Student: Which surface of the target does the binder cover?

Tutor: The target is a cupin type-2 domain-containing protein from Pseudomonadota. The binder, an 80-residue minibinder, lies across a set of largely nonpolar strands and the loops beside them, mainly using its third and fourth helices. Every structure and binding effect we discuss is computed, not measured.

Student: Here is the target: MTLAAQSEIQIDNDEVRVTEWRLAPGAATGPHRHGMDYVIVPVADAEMTIVAPDGTRSIAQLKTGQSYFRKAGVEHDVLNESTTEIVFLEVELKA

And here is the starting binder: GNSEDLSLSNFAGLSDDELIDEFIRQLEKIDPKLAEAVEELLSSMKSRRQRIAFAASFEAAYKNDPEIALRILRGFRKAE

A model of the two together, with the target as the first chain:
Amino acid sequence: MTLAAQSEIQIDNDEVRVTEWRLAPGAATGPHRHGMDYVIVPVADAEMTIVAPDGTRSIAQLKTGQSYFRKAGVEHDVLNESTTEIVFLEVELKA
Amino acid sequence: GNSEDLSLSNFAGLSDDELIDEFIRQLEKIDPKLAEAVEELLSSMKSRRQRIAFAASFEAAYKNDPEIALRILRGFRKAE
């Protein structure tokens, strides 16, 4: 049984969508593909497990103050296999 | 401009307020009118977390395309 990631949209207009994501220990977003360019803004230090479509696993270290930009087209599943909650903001850039 | 001039990660260990001040200072060197607009938005925001979220996302987008950063500015302004 996999816990679902929780999300809350904070802003959604014709320019941007800002979503807060929370992943409790054991939670996952489920596989998804990003349709928009986006920035990830960590609000706490955390460790994410990233699963690519081919099953390849990697660890991403989220660091407060170290935001990063990604182009649309990224496809992955994001899992929290740690013992602490993962929290970050996702800022999506509308076309 | 050099994307590292706008990177918040270059200031590891600084408080959020210090990061914002340094971000504005660097932006003033590049485009003082844009820096004024960014400073006005930041000063109107009540949430410290939202100020950091805006500054971080604006900086990251600016590294790729300043036009994208302007869309972020407009989007956050509309939320005010």

Each step changes the binder and is compared with the parent, the best design so far. What about Arg74Phe?

Tutor: Binder Arg74, in helix 4, lies against the target's Glu15 and forms a salt bridge with it. The variant is predicted to bind worse, and the model cannot place it with confidence. Phenylalanine cannot pair with a carboxylate, which probably explains the loss.

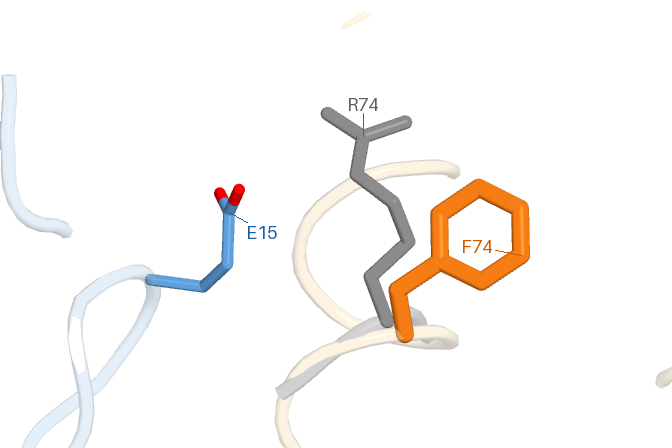
Arg74Phe, overlaid on the parent's pose near target Glu15, with the old side chain gray, the new one orange and target residues blue. Each close-up shows one of several predicted models, with close polar atoms joined by dashes; the text counts only contacts that most of the models share.

Student: And Phe76Met, on the same helix?

Tutor: Phe76 rests on the target's Ile11, Val18 and Val91. Predicted affinity decreases, and no reliable pose emerges. Methionine is nonpolar too, but a flexible chain may fill this patch less well than a broad, rigid ring.

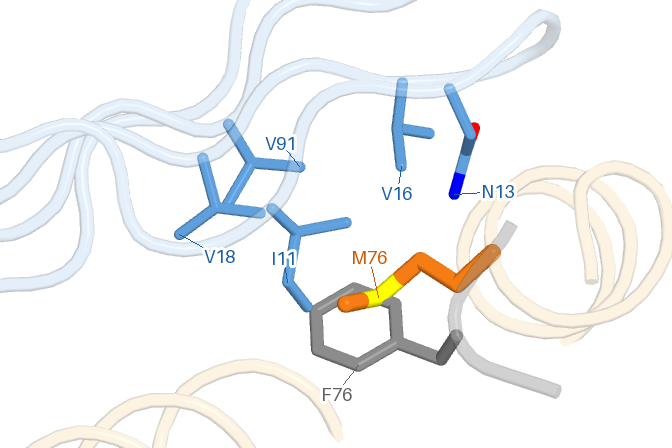
Phe76Met beside target Ile11, Val18 and Val91.

Student: What does Asn64Glu do?

Tutor: Asn64, in helix 3, sits against the target's Phe69. This design is predicted to bind far more tightly and becomes the parent. Glu64 touches the same ring, while binder Lys78 loses its contact with target Asn13. Those contacts don't explain the gain.

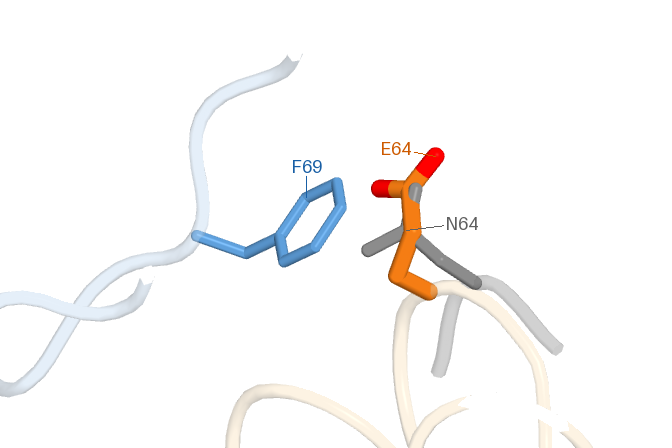
Asn64Glu beside target Phe69.

Student: How about Ile68Lys?

Tutor: In this parent, Ile68 of helix 4 contacts the target's Phe69 and Leu93. The variant is much less likely to bind, by the model. Lys68 keeps both neighbors and adds a salt bridge to target Asp37, but the binder shifts and its Phe76 comes off target Val91. The new charge pair apparently cannot make up for disturbed nonpolar packing.

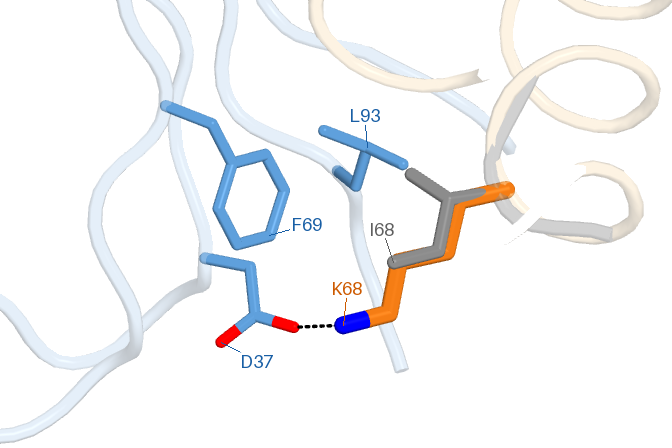
Ile68Lys with target Asp37, Phe69 and Leu93.

Student: Suppose Ser43Arg, Arg49Gln and Ile72Val come together.

Tutor: Ser43, in helix 2, has no lasting target contact. Arg49, in helix 3, forms a salt bridge with the target's Glu20, lies on Val43 and Leu89, and is near the like charge of Arg22. Ile72, in helix 4, touches target Leu93.

Predicted binding is about the same, so the parent stays. Arg43 also makes no lasting contact, Gln49 hydrogen-bonds to Glu20 and keeps Leu89, and Val72 only grazes target Val16 and Leu93. Binder Ala60 gains target Val39, while Phe76 loses Val91. Gains and losses may be cancelling.

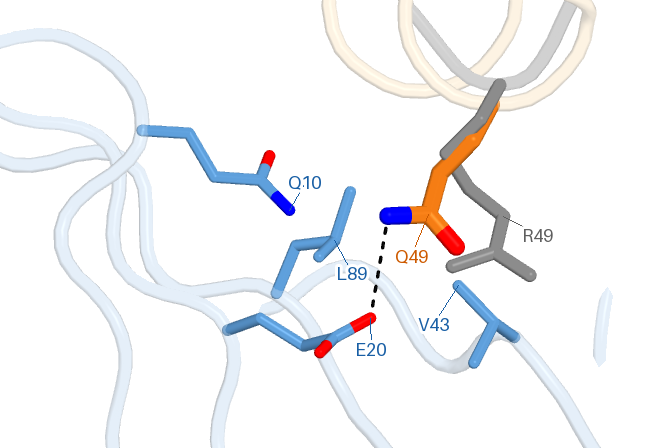
Arg49Gln with target Gln10, Glu20, Val43 and Leu89.

Student: And Arg49Gln and Ile72Val with Ala12Glu?

Tutor: Ala12 is in a binder loop with no stable target contact, while Arg49 and Ile72 meet the target's Glu20 and Leu93 as before. This combination is predicted to bind much worse, and its placement is uncertain. The shared pair was tolerated alongside Arg43, so adding Glu12 or lacking Arg43 seems to matter, though the contacts don't say why.

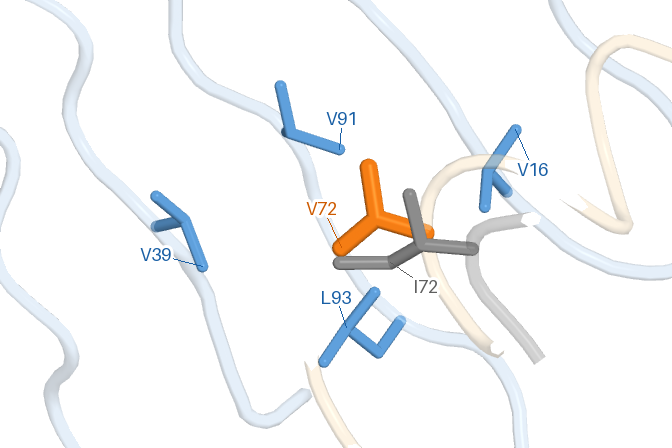
Ile72Val among target Val16, Val39, Val91 and Leu93.

Student: What happens with Glu64His?

Tutor: Glu64 leans on the target's Phe69. With histidine, predicted affinity decreases sharply. His64 still touches that ring, though binder Phe76 loses target Val91. Asparagine, glutamate and histidine all reach Phe69, so the contact alone cannot account for the preference. The negative charge may help, but no partner for it is evident.

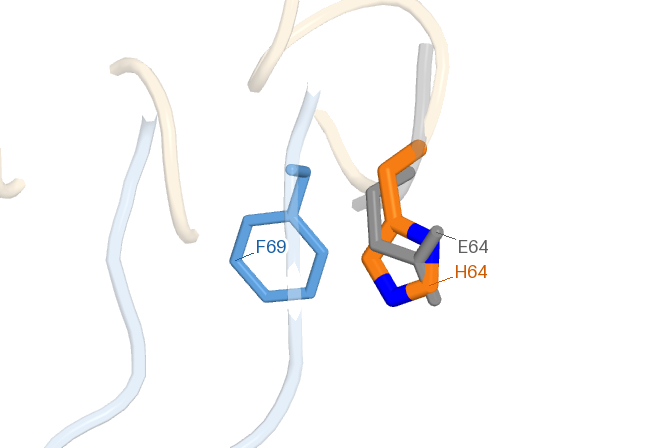
Glu64His beside target Phe69.

Student: Take Leu8Gln, Gly75Asn and Lys78Gly together.

Tutor: Loop residue Leu8 brushes the target's Thr64 and Gln66. In helix 4, Gly75 makes a backbone hydrogen bond to target Asn13, and Lys78 forms salt bridges with Asp14 and Glu15. In the model this variant scores far below the parent, with no dependable pose. Removing the lysine's charge or crowding the glycine's close approach could each hurt, but the changes can't be separated.

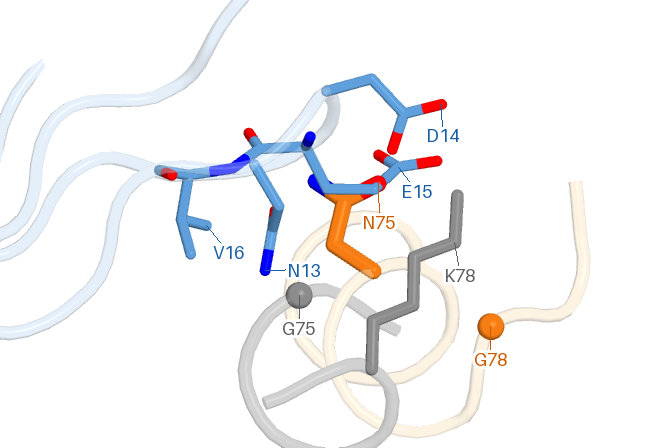
Gly75Asn and Lys78Gly, overlaid on the parent's pose near target Asn13, Asp14, Glu15 and Val16.

Student: What about Glu64Val, Phe76Ser and Lys78His?

Tutor: Those residues meet the target at Phe69, the patch around Val18, and the acidic Asp14 and Glu15, respectively. The design is predicted to bind far more weakly. It adopts a different pose, with Val64 just reaching target Glu20 and neither Ser76 nor His78 holding a contact. Losing several attachment points together probably unseats it.

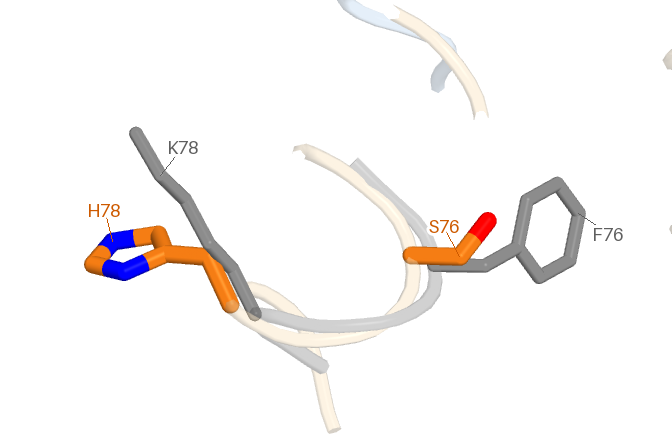
Phe76Ser and Lys78His, with the old binder overlaid on the variant's pose.

Student: And Ile72Glu alone?

Tutor: Ile72 lies against the target's Leu93. By the model, binding becomes much less likely, and no pose is trustworthy. Valine was tolerated here in one combination, whereas glutamate would put a charge among nonpolar side chains, where shedding its water is probably costly.

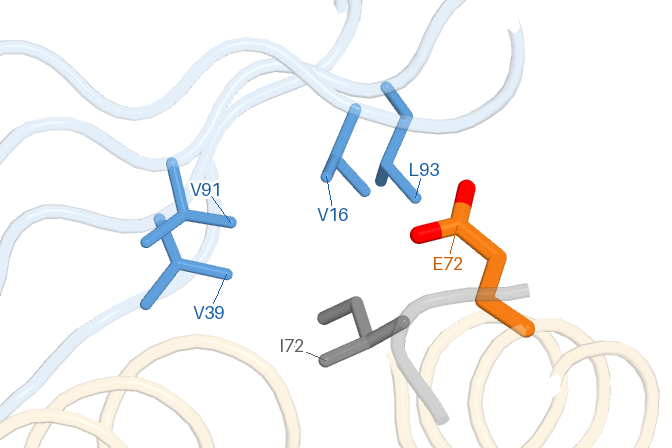
Ile72Glu, overlaid on the parent's pose near target Val16, Val39, Val91 and Leu93.

Student: How do Ser7Asp, Leu8Tyr and Ala56Gly fare?

Tutor: Loop residues Ser7 and Leu8 lightly touch the target, the first at Gly65 and the second at Thr64 and Gln66. Ala56, in helix 3, sits on target Val41. Predicted affinity increases, and all three changes are carried forward in the new parent. Asp7 and Tyr8 make no lasting target contact, and Gly56 only skims target Val39, Val41 and Ser67. Perhaps glycine lets the helix settle closer, but no single change can take the credit.

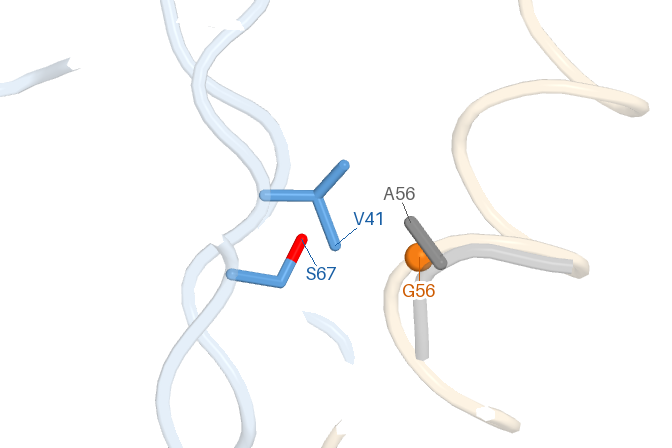
Ala56Gly beside target Val41 and Ser67.

Student: Then Ser9Glu, Gln50Thr and Ser57Ala?

Tutor: Loop residue Ser9 has no stable target contact in this parent. In helix 3, Gln50 touches the target's Ile11, and Ser57 fits against Val39 and Val91. The variant is predicted to bind about as well as the parent, which is kept. Glu9 stays free of the target, Thr50 hardly reaches Ile11, and Ala57 keeps both valines. That suggests the serine's hydroxyl is dispensable.

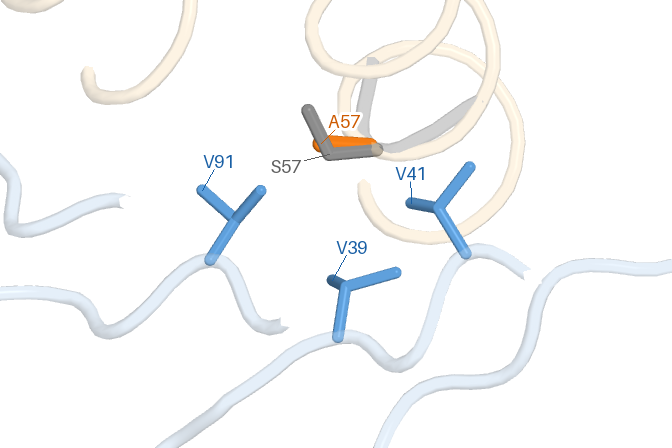
Ser57Ala with target Val39, Val41 and Val91.

Student: What does Ile68Lys do in this parent?

Tutor: Ile68 still rests on the target's Phe69 and Leu93. The lysine variant is again predicted to bind much worse, this time without a reliable pose. The same result in two backgrounds strengthens the inference that this position prefers a nonpolar side chain.

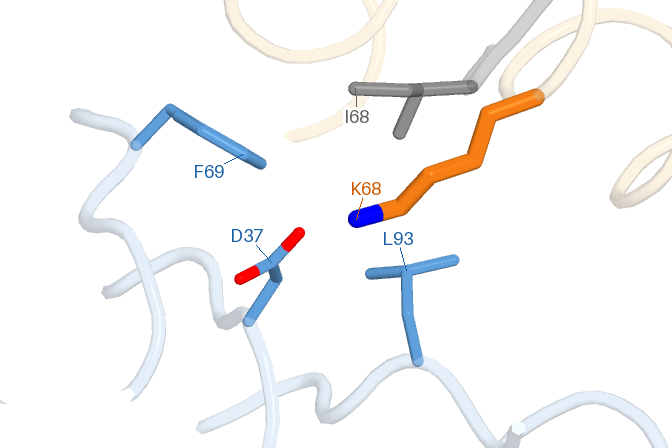
Ile68Lys, overlaid on the parent's pose near target Asp37, Phe69 and Leu93.

Student: Consider Arg49Lys, Ala60Arg and Ile72Met.

Tutor: Arg49 pairs with the target's Glu20, Ala60 of helix 3 lies against Ser67 and Tyr68, and Ile72 touches Leu93. Predicted affinity decreases steeply, and the model finds no convincing placement. Lysine keeps the charge and methionine stays nonpolar, so a long arginine in alanine's space is a plausible cause, though it isn't isolated.

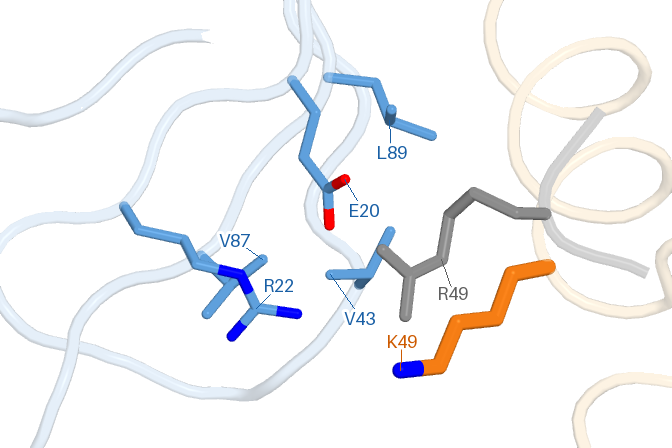
Arg49Lys, overlaid on the parent's pose near target Glu20, Arg22, Val43, Val87 and Leu89.

Student: And Ser57His?

Tutor: Ser57 nestles against the target's Val39 and Val91. The variant is far less likely to bind, by the model, and its pose is unresolved. Since alanine fitted here, the histidine ring is probably too bulky for the gap between helix and strands.

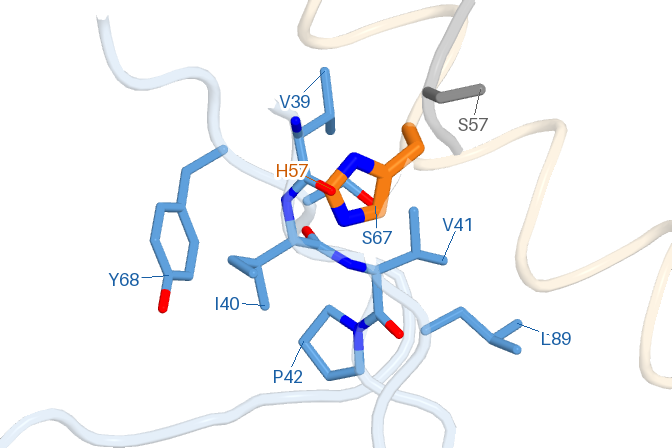
Ser57His, overlaid on the parent's pose near target Val39, Val41, Ser67 and Leu89.

Student: What about Arg71Asn?

Tutor: Arg71, in helix 4, lies along the target's Leu93 and hydrogen-bonds to the backbone of Lys94. This design is predicted to bind much more weakly. Asn71 touches a different spot, target Gly65, and binder Arg74 loses both its packing and its salt bridge with target Glu15. Arginine's reach may be what keeps this helix in position.

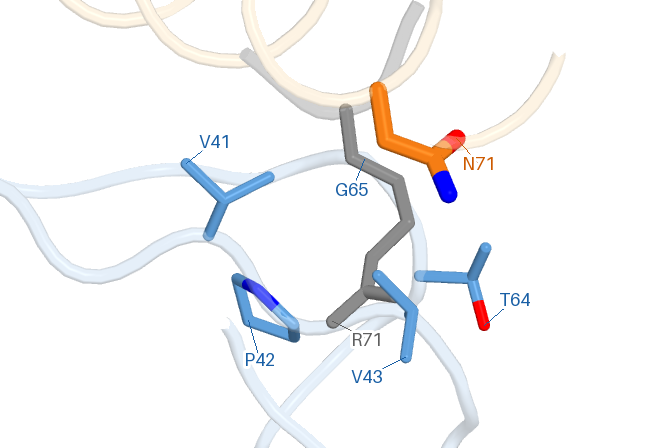
Arg71Asn near target Val41, Thr64 and Gly65, with the old binder overlaid on the variant's pose.

Student: Suppose we combine Glu64Arg, Arg71Trp and Arg74Leu.

Tutor: Glu64 contacts the target's Phe69, Arg71 meets Leu93 and Lys94, and Arg74 pairs with Glu15. The prediction scores far below the parent and gives no secure pose. Single changes at each of these positions have already lowered predicted binding, so the charge reversal and both lost arginines could all contribute.

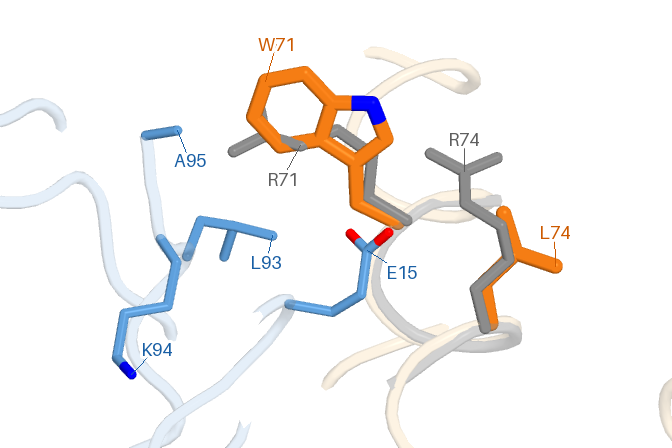
Arg71Trp and Arg74Leu, overlaid on the parent's pose near target Glu15, Leu93, Lys94 and Ala95.

Student: And Ala60Asn?

Tutor: Ala60 sits against the target's Ser67 and Tyr68. The variant is predicted to bind far worse. Asn60 keeps those neighbors, adds target Val39 and hydrogen-bonds to the backbone of Ser67 and Phe69, but binder Arg71 comes off target Leu93. The larger side chain may gain its local contacts at the expense of the overall fit.

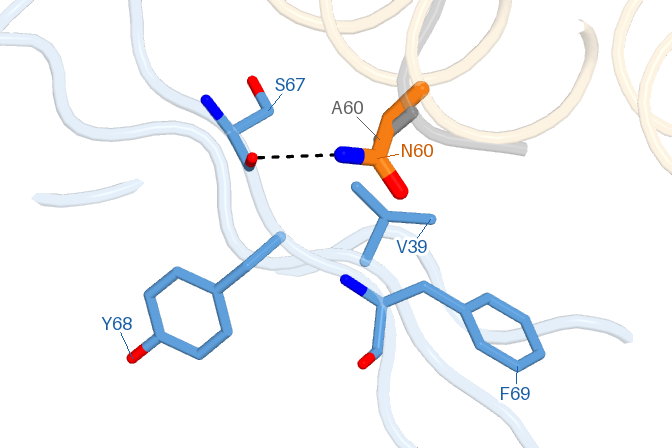
Ala60Asn with target Val39, Ser67, Tyr68 and Phe69.

Student: Which design comes out best overall?

Tutor: The one carrying Ser7Asp, Leu8Tyr, Ala56Gly and Asn64Glu. It is predicted to bind far better than the start, with a confidently modelled interface.

Its sequence is: GNSEDLDYSNFAGLSDDELIDEFIRQLEKIDPKLAEAVEELLSSMKSRRQRIAFAGSFEAAYKEDPEIALRILRGFRKAE

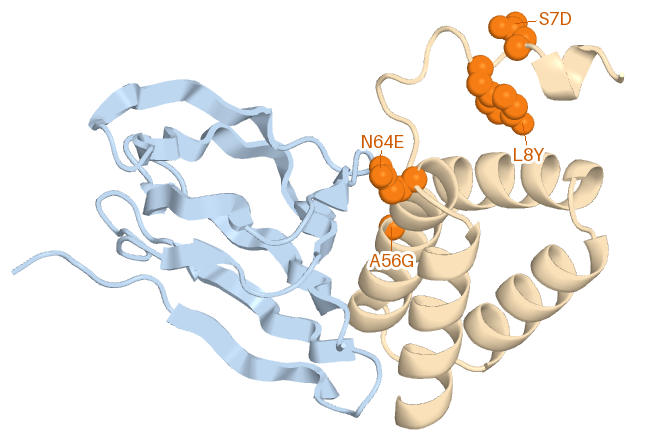
The whole final complex, with the target pale blue, the binder pale orange and side chains that differ from the start as orange spheres.

Student: So what does this target want from a binder?

Tutor: The predictions favor nonpolar side chains over the strands: binder Ile68 and Ile72 on target Leu93, and the ring of Phe76 on Ile11, Val18 and Val91. Where helix 3 comes close, they favor small residues, with serine or alanine at 57 and alanine at 60. Glycine at 56 belongs to the best design, though its own effect is unknown. At binder position 64, beside target Phe69, glutamate is clearly preferred to asparagine or histidine.

Around that core, they favor long, positive side chains: binder Arg71 reaching the backbone of target Lys94, Arg74 pairing with Glu15 and, less certainly, Lys78 pairing with Asp14 and Glu15. Binder Gly75 supplies a backbone hydrogen bond to target Asn13. Binder Arg49 pairs with target Glu20, although glutamine served in one combination.

They argue against charge at 68 or 72, bulk at 57 or 60, and giving up Phe76 or the arginines at 71 and 74. Even a new salt bridge or hydrogen bond can come with weaker predicted binding when packing elsewhere is lost.